Mutations in a minibinder against a UDP-glycosyltransferase domain

The binder covered a mostly helical surface, bearing aromatic, aliphatic and charged side chains, on a UDP-glycosyltransferases domain-containing protein from Pentapetalae. All structures and binding outcomes described here came from computation rather than experiment.

Target sequence: MSWLNDKHNGSVVYVSFGSAAKLGVDQMEEVAWALKGSGYHFLWVVRATEQAKLPAGFLEETSEKGLVVTWCPQLEVLSHKSTGCFVTHCGFNSVLEALSLGVPMVAVPQWTDQPTNAKFVEDVWGIGIRAQREKEGIVKREVLEGCIKEVMVGEKGEGVRKNANKWKKLATEAIDEGGSSDKNIDEFVAKLM

Starting minibinder, 63 residues in three helices: MSKIERAFEALLERIREDGSEKGQELYEMMQNAQRQALEEGASPEQWLRIFRIFLGAFEAIKQ

Modelled complex:
């Protein structure tokens, strides 16, 4: 966490593909060089058993800008003022966290429900961009780098950040015990009938 | 079942009745979230957060 404290607001790319992720060597390489090419500071969670897949020279070449860790407290990272976007597999818990904390996403779904979650991130909630896969099933570095830059500073990214703030406010509205929140739930249910 | 859990069920049924492709996708996503919330013993605060997010998504797809 101290590493993040030194960074300007919204300047860090946080990367996590989830606890079960086992990216192929080719996909790991594309992610690594996209992060370097983006020019942003980055915090990338890579399990110890997967770190051998990082390209030769990557850690040395990016030591001034990036940090690779085996684990970090994801909620604290996502809530940190320095975090500008979340490159994620779009597991639903990660999507819910990003929505609740107002963090723009670059979606790189892997399997299961993640492609549908990523679709909603971009098309319904509007808080992210899906990184398109190439013919061979991987996301190329140019595509991923472009998505990161667009979210961080692009025109589409402005709309994404605005939507992210909207969802954060909605998701974090105070709950009054025995008060207006109970009445609001009752009113909602009545409207559905 | 608690009040928020009943509201969640009511929203889930309303989404199921929508009939659109996005409605069906949202329904399945919401079912998975409900299952996980019940299994993990979600707090009232967590239930309400999830509810608001799905209600907002439903309103967005109905435009």

Each variant was compared with its parent sequence, the best design at that point. Mutated residues belong to the binder, and the residues they touched belong to the target.

The first variant was Lys3Val/Ala60Leu. Lys3, in helix 1, lay against Ile185 and formed a salt bridge with Asp186, while Ala60, in helix 3, grazed Val124. The predicted effect was weaker binding. Leu60 packed against Val124, but Val3 scarcely reached the target, suggesting that the added packing did not repay the lost lysine contacts.

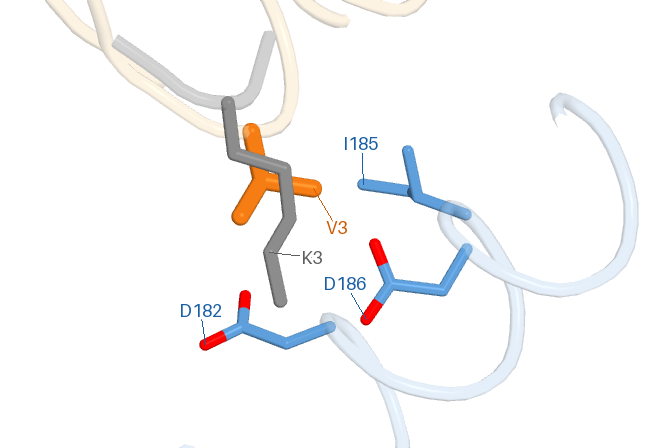
Lys3Val, with the old side chain in gray, the new in orange, and target Asp182, Ile185 and Asp186 in blue. Dashes in these pictures mark polar contacts in a single prediction; some don't hold up in repeat predictions, and the text doesn't count them.

Lys22Leu/Leu48Ala changed two residues with only glancing contacts, Lys22 in helix 2 with Phe120 and Asp123, and Leu48 in helix 3 with Ile175 and Ile185. Predicted binding improved, and both mutations were kept. Ala48 made no steady contact, whereas Leu22 settled against Phe120, plausibly a better partner for leucine than for a charged residue.

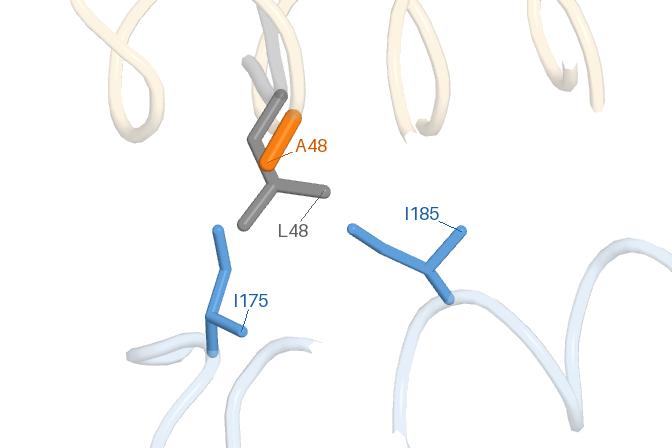
Leu48Ala beside target Ile175 and Ile185.

In Leu11Pro/Met29Ile/Ile53Val/Ala57Val, Leu11 had brushed Leu192, and the other three had shared Trp125. Met29 had also touched Phe92 and Phe120, and Ile53 had touched Leu96, Leu99 and Ala171. With these mutations, the modelled target was engaged far less well than by the parent sequence. No reliable binding arrangement emerged. Proline may have disrupted helix 1, and the beta-branched replacements may have fitted poorly around the tryptophan.

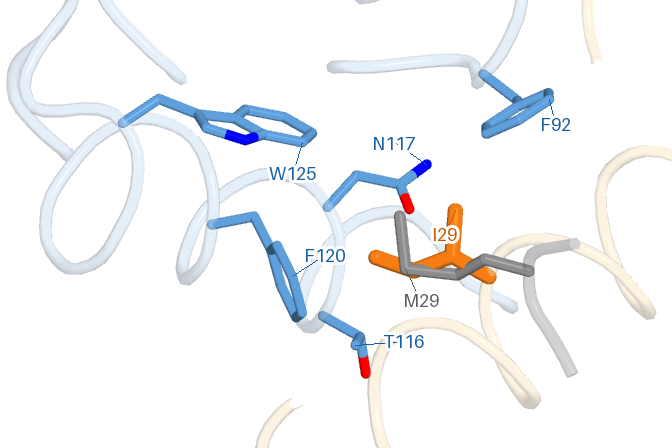
Met29Ile among target Phe92, Phe120 and Trp125.

Asn32Arg/Glu40Arg replaced two helix 2 residues that lacked steady target contacts. The computed effect was stronger binding, and this became the parent sequence. Arg32 lay on Phe92 and paired with Asp113, probably contributing more than Arg40, which only skimmed Asn93. Elsewhere in the binder, Arg52 gained a salt bridge to Glu173 and Ile53 a backbone hydrogen bond to Trp125, while Gln36 lost its hydrogen bond to Asn93.

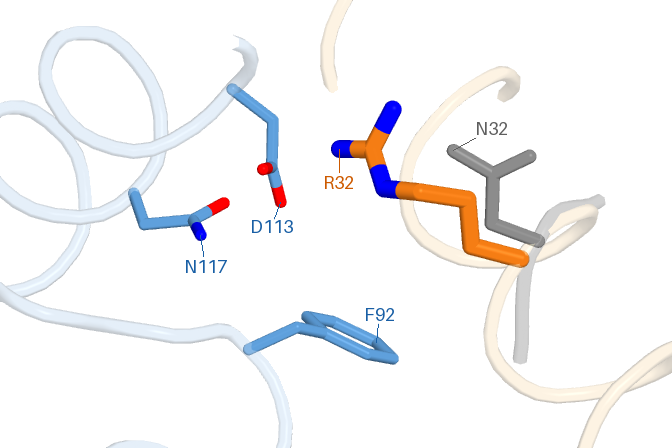
Asn32Arg near target Phe92, Asp113 and Asn117.

Glu25Ala/Arg32Gln/Ala48Glu/Leu55Phe altered the partners of target Lys119, Asp113, Ile175 and Phe188, respectively. Binding was predicted to worsen greatly. The salt bridges from positions 25 and 32 disappeared, as did that from binder Arg52, and Glu48 made no lasting contact. These losses apparently outweighed the wider reach of Phe55 across Asn184, Ile185 and Phe188.

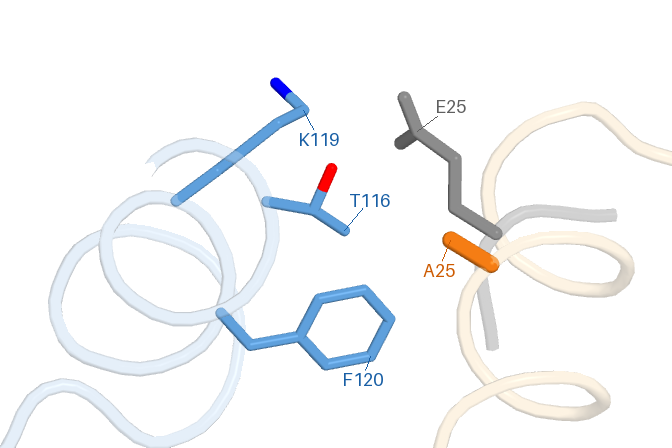
Glu25Ala beside target Thr116, Lys119 and Phe120.

In Gln34Phe/Leu55Ala, Gln34 had no steady partner and Leu55 had rested on Phe188. The variant engaged the target much more poorly than the parent sequence in the prediction. Phe34 stayed off the interface, and Ala55 still met Phe188. Alanine probably covered less of that ring, although an effect of Phe34 could not be excluded.

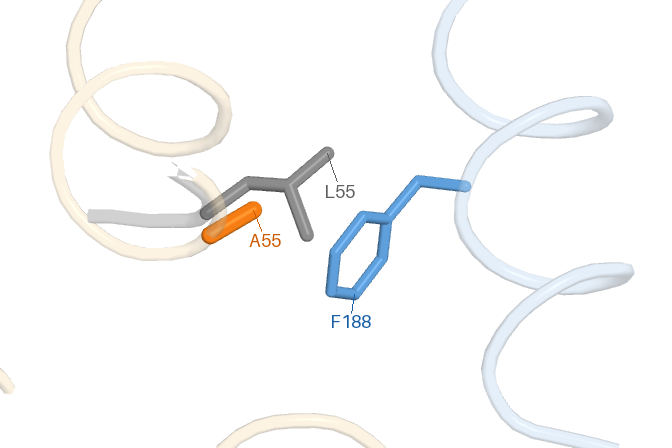
Leu55Ala beside target Phe188.

Gln36Asn/Ala60Pro changed a glutamine lying against Phe92 and an alanine just reaching Val124. The expected effect was much weaker binding. The binder could not be placed with confidence, perhaps because proline, which lacks a backbone amide hydrogen, disturbed the end of helix 3.

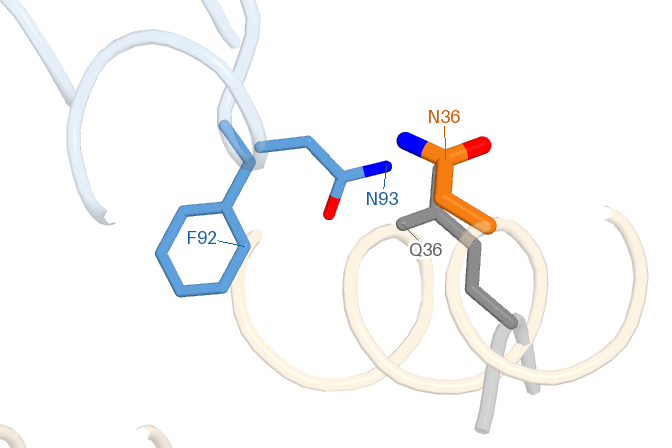
Gln36Asn near target Phe92 and Asn93.

Leu22Val/Arg32Ser shortened the leucine on Phe120 and the arginine spanning Phe92 and Asp113. Modelled binding worsened sharply. Val22 still touched Phe120, but Ser32 held neither partner, making position 32 the likelier cause.

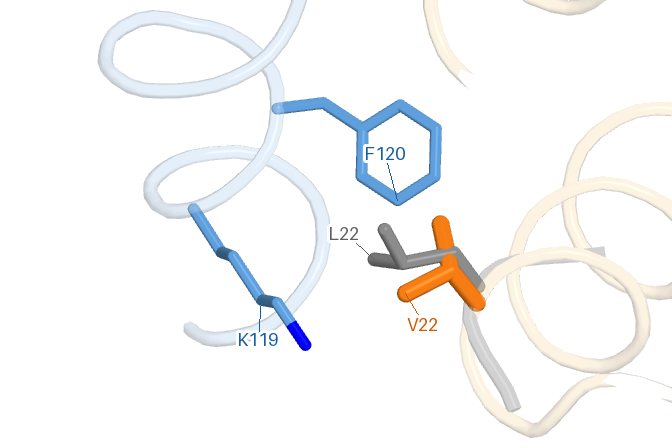
Leu22Val beside target Lys119 and Phe120.

Before Ile4Val/Arg32Lys/Pro44Asp/Ile53Leu, Ile4 had touched Ile185, Arg32 had spanned Phe92 and Asp113, Pro44 had grazed Ile175, and Ile53 had met Leu96, Leu99 and Trp125. With all four mutations, the target was predicted to be engaged better than by the parent sequence, and they were carried forward. Val4 and Lys32 retained their partners, and Asp44 had none. Leu53 packed against Leu99 and Trp167 and kept the backbone hydrogen bond to Trp125, whose ring now met binder Phe54. This hydrophobic repacking may have helped, but no mutation was tested alone.

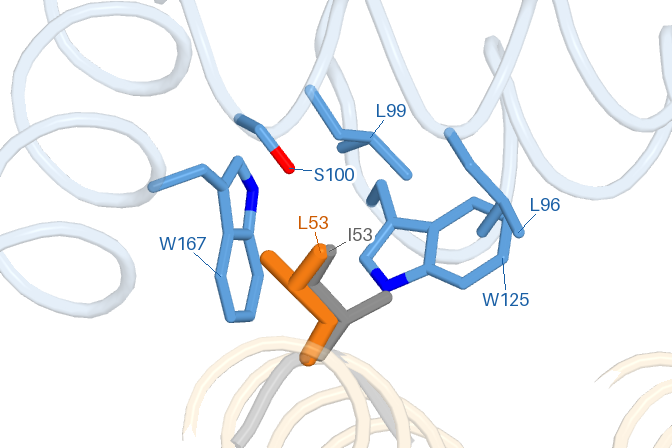
Ile53Leu among target Leu96, Leu99, Trp125 and Trp167.

Arg49Asn/Phe51Asn changed two helix 3 residues, Arg49 on Ala171 and Phe51 on Ile185 and Phe188. The predicted result was far weaker binding. Asn49 still reached Ala171, but Asn51 kept only Phe188. A small polar amide was probably a poor substitute for an aromatic ring on this nonpolar patch.

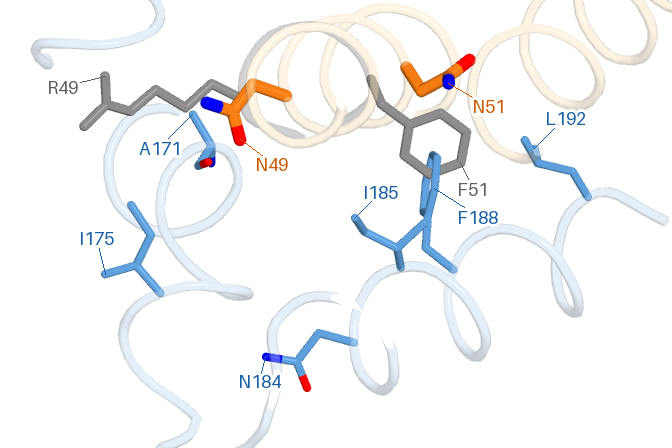
Arg49Asn/Phe51Asn with target Ala171, Ile175, Ile185 and Phe188.

Arg49Ile changed only the arginine resting on Ala171. Computed binding improved, and the mutation was retained. Ile49 touched both Ala171 and Ile175, which likely suited an aliphatic side chain better than a charged one. Nearby, binder Ala48 gained contact with Gly179, and binder Arg52 recovered a salt bridge to Glu173 that the parent sequence lacked.

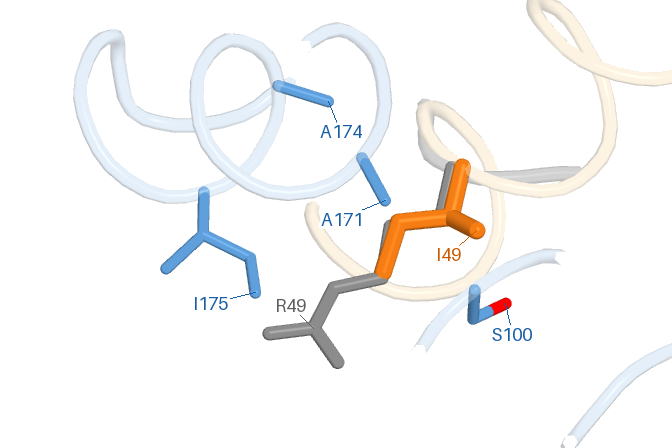
Arg49Ile near target Ala171, Ala174 and Ile175.

In Lys32Thr/Asp44Pro, Lys32 had contacted Phe92 and Asp113, and Asp44 had skimmed the loop from Gly178 to Ser180. The modelled target was engaged less well than by the parent sequence. Neither new residue made steady contact. Since earlier parent sequences had carried Pro44, losing the lysine's packing and salt bridge seemed the better explanation.

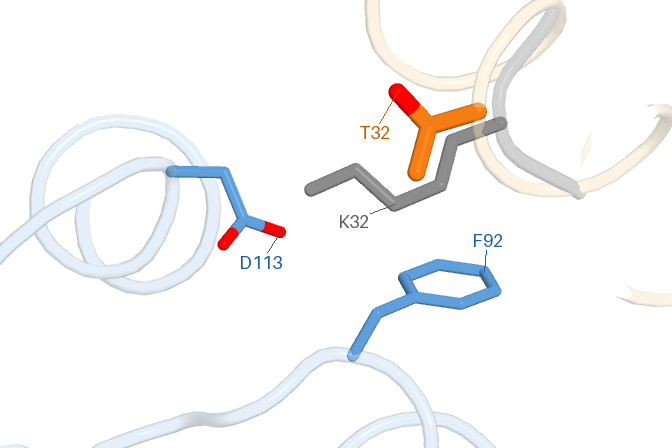
Lys32Thr beside target Phe92 and Asp113.

Lys3Asn/Met29Ser/Lys32Asp/Leu53Ile replaced the lysines paired with Asp186 and Asp113, the methionine among Phe92, Phe120 and Trp125, and the leucine against Leu99 and Trp167. The computed effect was much weaker binding. No dependable model of the complex resulted. Ile53 had been tolerated before, so suspicion fell on the missing lysines, the small polar Ser29 and repulsion between binder Asp32 and target Asp113.

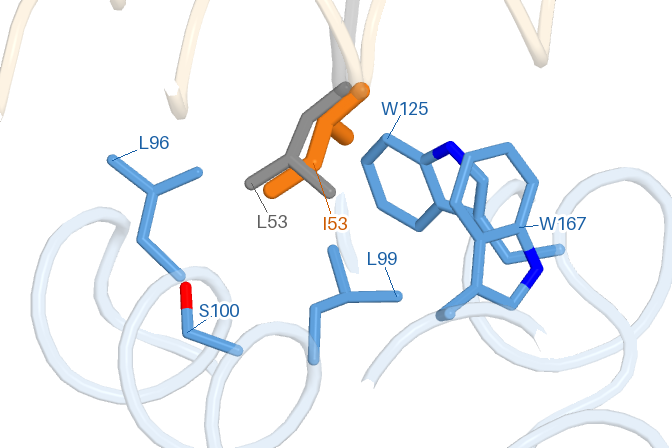
Leu53Ile among target Leu96, Leu99, Trp125 and Trp167.

Ala33His enlarged a helix 2 residue lying against Phe92. Predicted binding worsened greatly. His33 kept that contact, but binder Lys32 and Gln36 both lost theirs with the same ring, suggesting that histidine crowded out its neighbors.

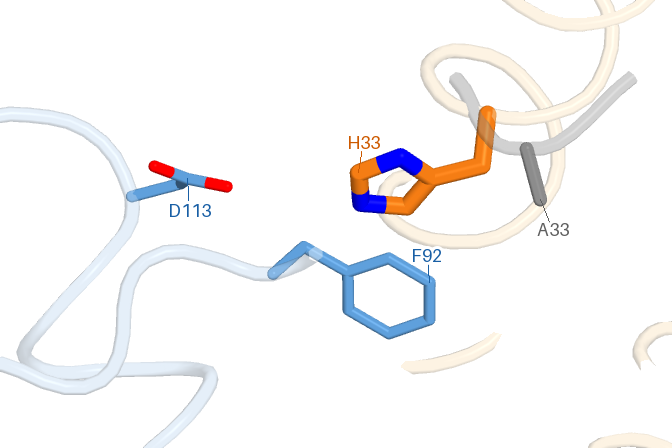
Ala33His beside target Phe92 and Asp113.

In Leu26Phe/Arg52Ile, Leu26 had touched Phe120, while Arg52 had formed salt bridges with Glu173 and Asp182 and a hydrogen bond to the Leu170 backbone. Predicted engagement of the target fell far below that of the parent sequence. Phe26 remained on Phe120. Ile52 lay against Leu170, Ala174, Ser181 and Asn184 but could make none of arginine's polar bonds, which was probably the main cost.

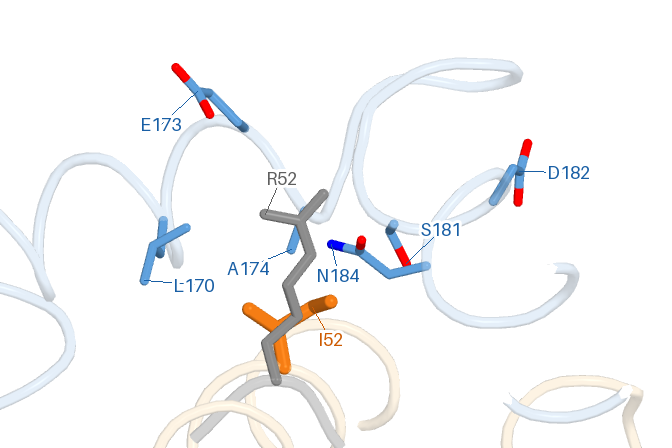
Arg52Ile among target Leu170, Glu173, Asp182 and Asn184.

Lys32Ala/Ala33Ile changed two residues on Phe92, of which the lysine also paired with Asp113. The expected effect was far weaker binding. Ala32 reached neither partner, and although Ile33 touched Phe92, binder Gln36 no longer did. Both the lost charge and the added bulk may have contributed.

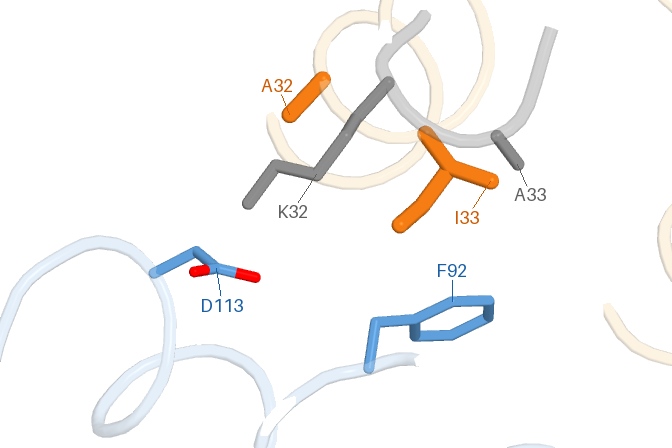
Lys32Ala/Ala33Ile beside target Phe92 and Asp113.

The best design carried Ile4Val/Lys22Leu/Asn32Lys/Glu40Arg/Pro44Asp/Leu48Ala/Arg49Ile/Ile53Leu. Its interface was modelled with confidence, and its predicted binding was far better than that of the starting design.

Final sequence: MSKVERAFEALLERIREDGSELGQELYEMMQKAQRQALERGASDEQWAIIFRLFLGAFEAIKQ

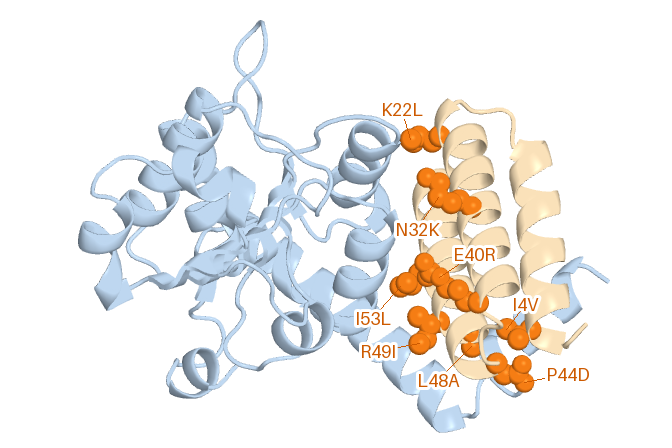
The final complex, with the target in pale blue, the binder in pale orange and side chains that differ from the start as orange spheres.

Overall, the predictions favored hydrophobic packing supported by salt bridges. On binder helix 2, this meant Leu22, Leu26 and Met29 against the target's aromatic rings, a small residue at 33, glutamate at 25 for Lys119, and lysine or arginine at 32 to cross Phe92 and reach Asp113. On helix 3, they favored aliphatic residues at 49 and 53, large nonpolar residues at 51 and 55 against Phe188, and arginine at 52 for Glu173 and Asp182. Helix 1 supplied Lys3 for Asp186. Among the retained mutations, only Arg49Ile was tested alone, so most of these preferences were inferred from combinations. The predictions disfavored variants that removed salt bridges, shrank nonpolar interface residues, enlarged position 33 or placed proline at helical positions 11 or 60.